# A minibinder against putative 2'-deoxynucleoside 5'-phosphate N-hydrolase 1

The target was putative 2'-deoxynucleoside 5'-phosphate N-hydrolase 1: MTETKIYFAGSIRAGRGDADIYSSLISHLKSYGKVLTEHVGNITNEHGETNLTDGDIYRRDMDWLAESDVLVAEVSTPSLGVGYEIKEAERLGKKALCLYRPQEGKRLSAIISGSGIEVRNYSSLEEATGILDSFFSGFQKPVEKA

The starting binder had 64 residues: MSDFLRWMVALYREMRRDFRELVRRLRARGEEAPPPNLDGMVAYYAEDPQDRFFMRRVLRALRQ

Backbone model:
């Protein structure tokens, strides 16, 4: 009955086009629920939230994560922030999926890949959205009998 | 040190190793590279406020 709440995690790194990928993933995720972190793609193309302290951003993001039913992380770009969110989701018992795009001369973090979280590789946006479709076709929030 | 913090330290150390390799590669090609030190690494990875926050947290733990 209640709308699924999705926490999308992705690294903000200038000049790589990741914002376009993130925006497309977020748009697709909106077909499955409310994306609490819908601004992630915008932040990578603009100067950030100049009036918020790092602590303010941390608190907001941790509140959103606690509120969420599921975490979807894009882990192709190394990030302590994304790593923290993944580990916190595990601690909170949240369902989680990581998306990784193999790139020449780069590798997926062994720390993330060794964690037991589901990681799916993709090489195109079409493949990534197919992975999301498959993941959410099997996803359900816990259900109480009325 | 908590298991959560140990995880973050391990991830940080992996990123530090990868950063040092990047710097070596750039310099070997004659390209401009960040300094191969902590300040350079923080500047390179900590563009995101979350990364700055967590980088500082890891640094404090490493000083213990």
């Amino acid at each position: 009955m209640t709308e699924t709440k999705i926490y999308f995690a992705g690294s903000i790194r200038a000049g790589r086009g990741d914002a376009d990928i993130y925006s497309s993933l977020i748009s697709h995720l909106k077909s499955y629920g409310k994306v609490l972190t819908e601004h992630v793609g915008n932040i990578t193309n603009e100067h950030g939230e100049t009036n918020l302290t790092d602590g303010d951003i941390y608190r907001r993001d941790m509140d959103w994560l606690a509120e969420s039913d599921v975490l979807v992380a894009e882990v192709s770009t190394p990030s302590l922030g994304v790593g923290y969110e993944i580990k916190e989701a595990e601690r909170l018992g949240k369902k989680a999926l990581c998306l990784y795009r193999p790139q020449e001369g780069k590798r997926l973090s062994a720390i993330i890949s060794g964690s037991g979280i589901e990681v799916r590789n993709y090489s195109s946006l079409e493949e990534a959205t197919g992975i999301l479709d498959s993941f959410f076709s099997g996803f359900q929030k816990p259900v109480e009998k009325a | 040190m908590s298991d959560f913090l140990r995880w973050m330290v391990a991830l940080y150390r992996e990123m530090r190793r990868d950063f040092r390799e990047l710097v070596r590669r750039l310099r070997a090609r004659g390209e401009e590279a960040p300094p191969p030190n902590l300040d350079g690494m923080v500047a390179y990875y900590a563009e995101d406020p979350q990364d700055r926050f967590f980088m500082r947290r890891v640094l404090r733990a490493l000083r213990q």

Binder helix 1 lay across the target's Leu80, Tyr84 and Ile111, reaching the loop that carries Arg107 and Ser109. Helix 3 also met Leu80 and Tyr84, and extended to the target's Tyr58 and acidic Asp54, Asp61 and Glu85.

All structures and effects on binding were computed, not measured. Each step made replacements in the parent, the best design up to that point.

## The Leu80 patch and the acidic side

The first step, M8S+Y12D, was predicted to impair binding severely. The binder's Met8 and Tyr12 had covered target Leu80, with Met8 also touching Tyr84. The variant could not be placed reliably, perhaps because small polar side chains make poor partners for a hydrophobic patch.

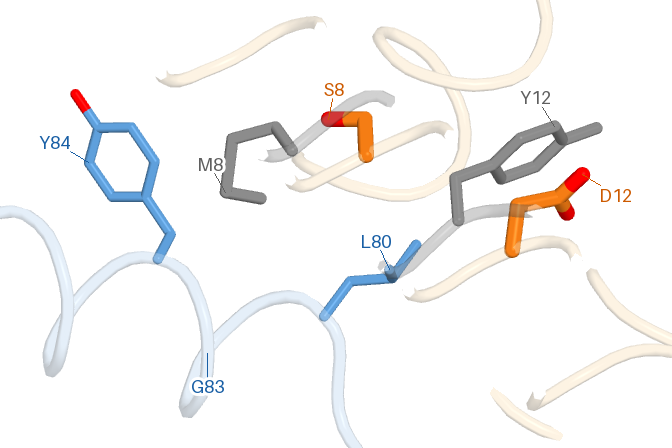
M8S+Y12D is shown with old side chains in gray, new ones in orange, and target Leu80, Gly83 and Tyr84 in blue. These views use one predicted model apiece and draw its polar contacts as dashes; some don't hold up in repeat predictions, and the text doesn't count them.

Q50K+R52E underperformed in silico. Binder Lys50 turned glutamine's hydrogen bonds to target Asp61 and Glu85 into salt bridges. However, both binder Arg52 and Arg56 had paired with target Asp54, and both pairings vanished, suggesting that an acid at position 52 was unwelcome.

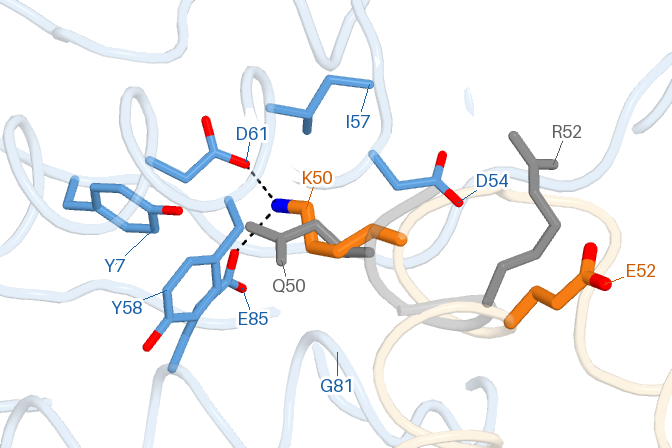
Q50K+R52E appears with target residues including Asp54, Asp61 and Glu85.

The calculation disfavored R52K+R56D. Where the two helix 3 arginines had formed salt bridges with target Asp54, neither new residue held a stable contact. Lysine kept the positive charge, so arginine's reach and broad hydrogen-bonding group may have mattered too.

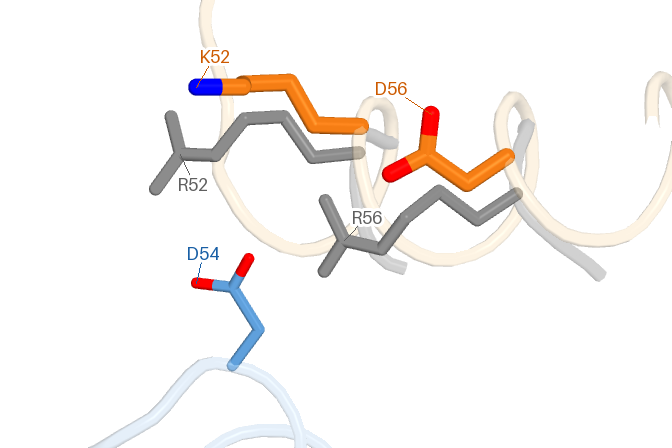
R52K+R56D is drawn beside target Asp54.

E47I+F53R was predicted to weaken binding. In the binder's loop, Ile47 gave up glutamate's contacts with target Arg13 and the Ala14 backbone. Binder Arg53 gained a salt bridge to target Asp54 but abandoned Gly55 and Tyr58, where the phenyl ring had rested. The new charge pair apparently could not cover these losses.

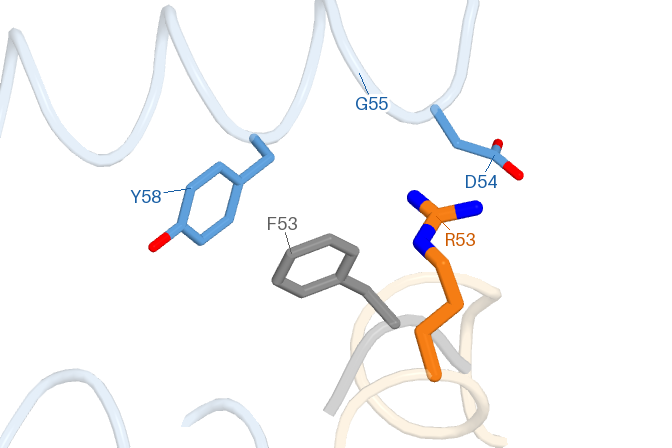
F53R is shown with target Asp54, Gly55 and Tyr58.

## The contact faces of the helices

E14Q+F53I was strongly disfavored by the calculation. Binder Glu14 had hydrogen-bonded to target Ser109 and the Ala110 backbone, while binder Phe53 lay against Gly55 and Tyr58. No dependable complex emerged, and the lost charge, the lost ring or both could have been responsible.

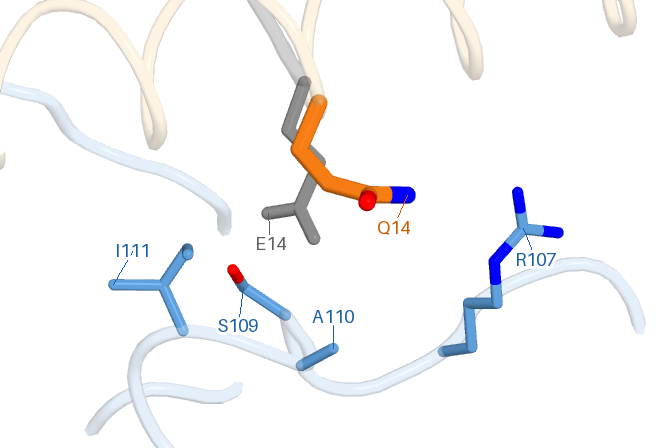
E14Q appears near target Arg107, Ser109, Ala110 and Ile111.

Next, F4W+M55V underperformed the parent in silico. Binder Phe4 had touched target Tyr84, Lys87 and Glu88, but the larger tryptophan reached only Tyr84. Binder Val55 still met target Leu80, though nearby binder Asp51 lost its hydrogen bond to that residue's backbone. Either change of shape may have spoiled the fit.

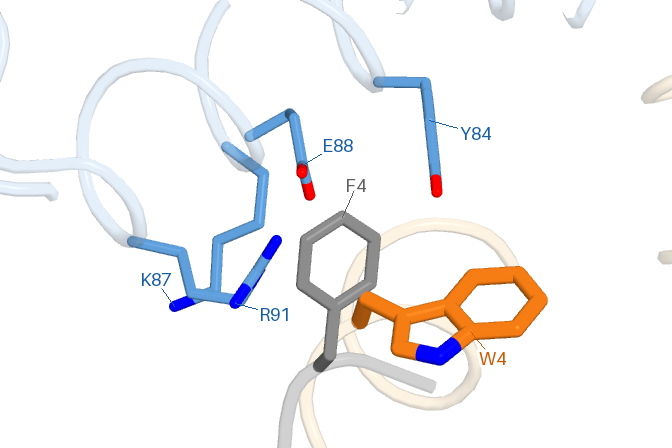
F4W is drawn with target Tyr84, Lys87, Glu88 and Arg91.

R52K+F53Y was predicted to impair binding. Once again, lysine at binder position 52 dropped the salt bridge to target Asp54. Binder Tyr53 stayed against the target's Asp54 and Tyr58 but left Gly55. The recurring loss cast suspicion on lysine, although it was never tested alone.

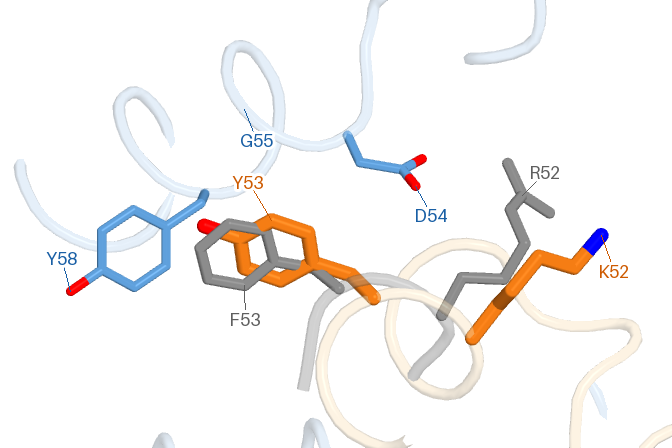
R52K+F53Y is shown beside target Asp54, Gly55 and Tyr58.

Y45F+F53S was disfavored by the calculation. On binder helix 2, Phe45 preserved tyrosine's contact with target Pro78. Binder Ser53 hydrogen-bonded to target Asp54 but no longer covered Gly55 or Tyr58, and binder Arg52 lost its salt bridge. One hydrogen bond was probably a poor exchange for a broad ring.

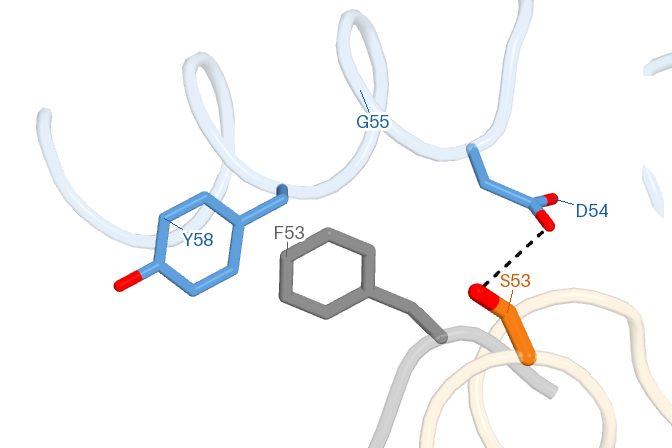
F53S appears with target Asp54, Gly55 and Tyr58.

## Helix 1, from target Tyr84 to the Arg107 loop

F4M+D18F was predicted to improve binding, and it succeeded the starting design as parent. Binder Met4 retained contact with target Tyr84 and Lys87, while Phe18 traded aspartate's salt bridge to target Arg107 for packing against Thr77 and Pro78. Binder Trp7 also gained a hydrogen bond to the target's Gly83 backbone. Burying more nonpolar surface may have helped, but neither replacement could be credited alone.

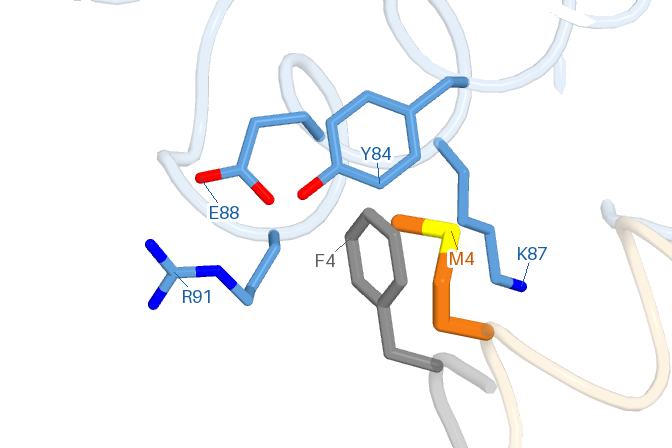
F4M is shown near target Tyr84, Lys87, Glu88 and Arg91.

Against this parent, E14D+R17Y underperformed in silico. Binder Glu14 had by then shifted to touch target Pro78 and Leu108 and pair with Arg107; the shorter aspartate engaged only Ser109. Binder Tyr17 leaned on Arg107 and removed a positive charge beside it, but that relief seemingly did not offset the lost reach.

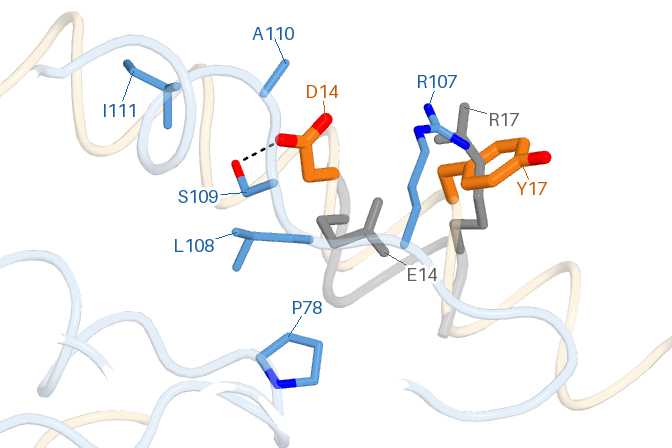
E14D+R17Y is drawn with target Pro78 and the stretch from Arg107 to Ile111.

## Around target Tyr58 and Leu80

F53Y+F54Q was predicted to strengthen binding, and both replacements were carried forward. Binder Tyr53 preserved the ring's contacts with target Asp54, Gly55 and Tyr58. Binder Gln54 kept target Leu80 and Tyr84 while releasing Tyr58 and Gly81, and binder Gln50 now touched Tyr58. These contacts did not clearly explain the gain.

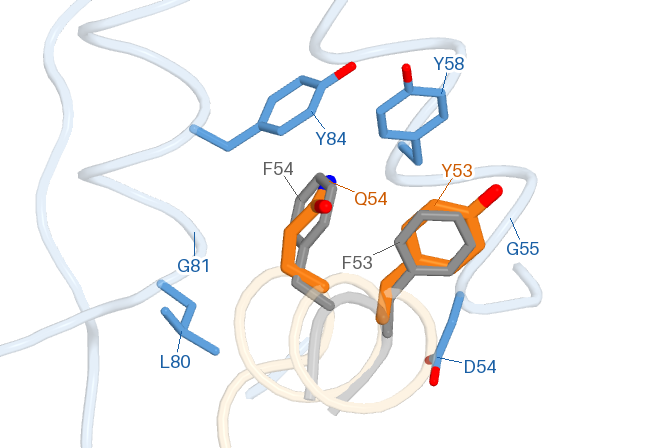
F53Y+F54Q appears with target residues including Asp54, Tyr58, Leu80 and Tyr84.

D3E+Y12F underperformed its parent by a wide margin in silico. The old helix 1 residues had only grazed the target, whereas Glu3 formed a salt bridge with target Lys87 and Phe12 settled against Leu80. Further along, binder Leu11 moved from target Ile111 to Leu80, and binder Phe18 and Glu21 lost target Arg107. The local gains may have unsettled the rest of the helix.

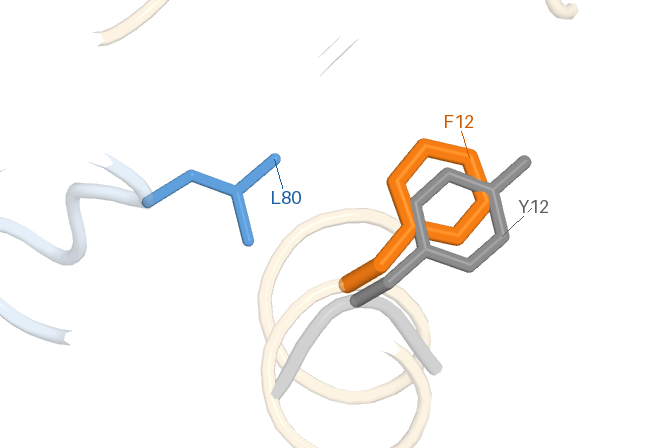
Y12F is shown beside target Leu80.

## The acidic pocket and the target loops

N37T+Q50R left predicted binding about the same, so the parent stayed. Binder loop position 37 made no lasting contact in either form. Binder Gln50 had touched target Tyr58 and Gly81 and hydrogen-bonded to Asp61; arginine instead paired with Glu49 and Asp61 and reached His39 and Ile57. Repulsion from nearby target Arg60 may have cancelled the benefit.

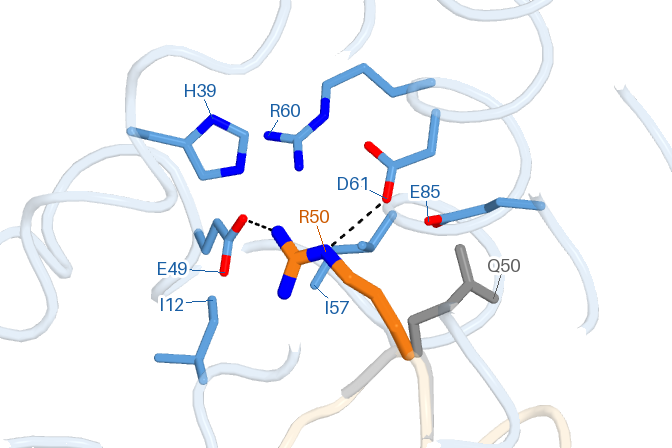
Q50R is drawn among target residues including His39, Glu49, Arg60 and Asp61.

A10L+E21M was predicted to weaken binding greatly. Binder Ala10 had sat against target Ile111, and binder Glu21 had formed a salt bridge with target Arg107. Crowding by leucine and loss of the charge pair were both plausible causes, but the modelled complex was too uncertain to tell.

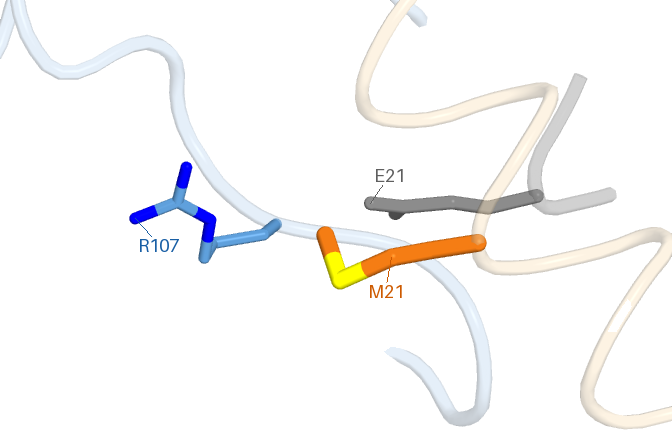
E21M appears beside target Arg107.

The calculation heavily disfavored E14A+E47H. In this parent, binder Glu14 again hydrogen-bonded to target Ser109 and the Ala110 backbone, and binder Glu47 touched target Ala14. The variant found no convincing placement. Alanine's side chain cannot form those bonds, a likely cost, though histidine may have contributed.

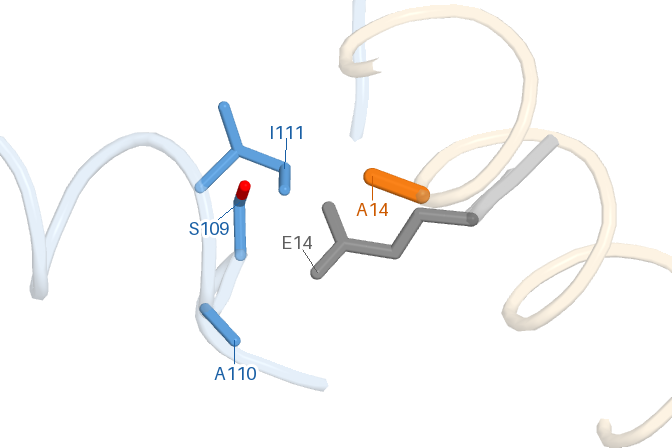
E14A is shown near target Ser109, Ala110 and Ile111, with the variant laid onto the parent's pose.

D3E+Q50R roughly matched the parent in silico and was not kept. Binder Arg50 again paired with target Glu49 and Asp61 close to Arg60. Binder Glu3 turned a glancing contact with target Lys87 into a salt bridge, but approached Glu90, so each attraction came with a possible repulsion. Tolerance of D3E here hinted that Y12F had driven the earlier setback.

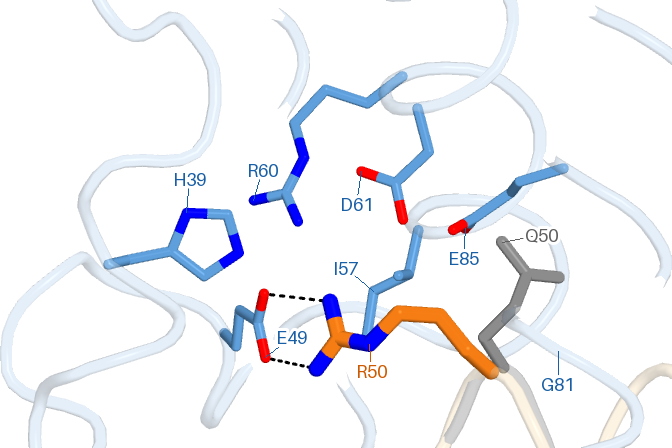
Q50R appears with target residues including His39, Glu49, Ile57, Arg60 and Asp61.

## The whole interface

The best design carried F4M+D18F+F53Y+F54Q and far outperformed the start in silico: MSDMLRWMVALYREMRRFFRELVRRLRARGEEAPPPNLDGMVAYYAEDPQDRYQMRRVLRALRQ

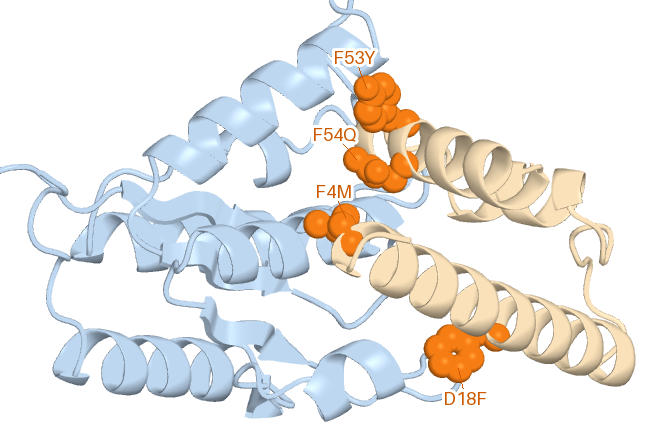
The final complex shows the target in pale blue, the binder in pale orange, and side chains changed from the start as orange spheres.

The predictions favored a nonpolar face on binder helix 1: Met4, Trp7, Met8, a small Ala10, Leu11, Met15 and Phe18, spread over target Pro78, Leu80, Tyr84 and Ile111. Beside it, they favored glutamates at binder positions 14 and 21, facing target Ser109 and Arg107.

On helix 3, they favored arginines at 52 and 56 for target Asp54, and an aromatic ring at 53, best as tyrosine together with Gln54. Binder Asp51, never varied, hydrogen-bonded to target Ser11 and Ser79, while position 50 accepted glutamine or arginine.

Since replacements always came in pairs, the warnings remained inferences. The calculations argued against small polar residues at binder positions 8 and 12, acids facing target Asp54, shortening or neutralizing binder Glu14, and new contacts won at the expense of those along helix 1.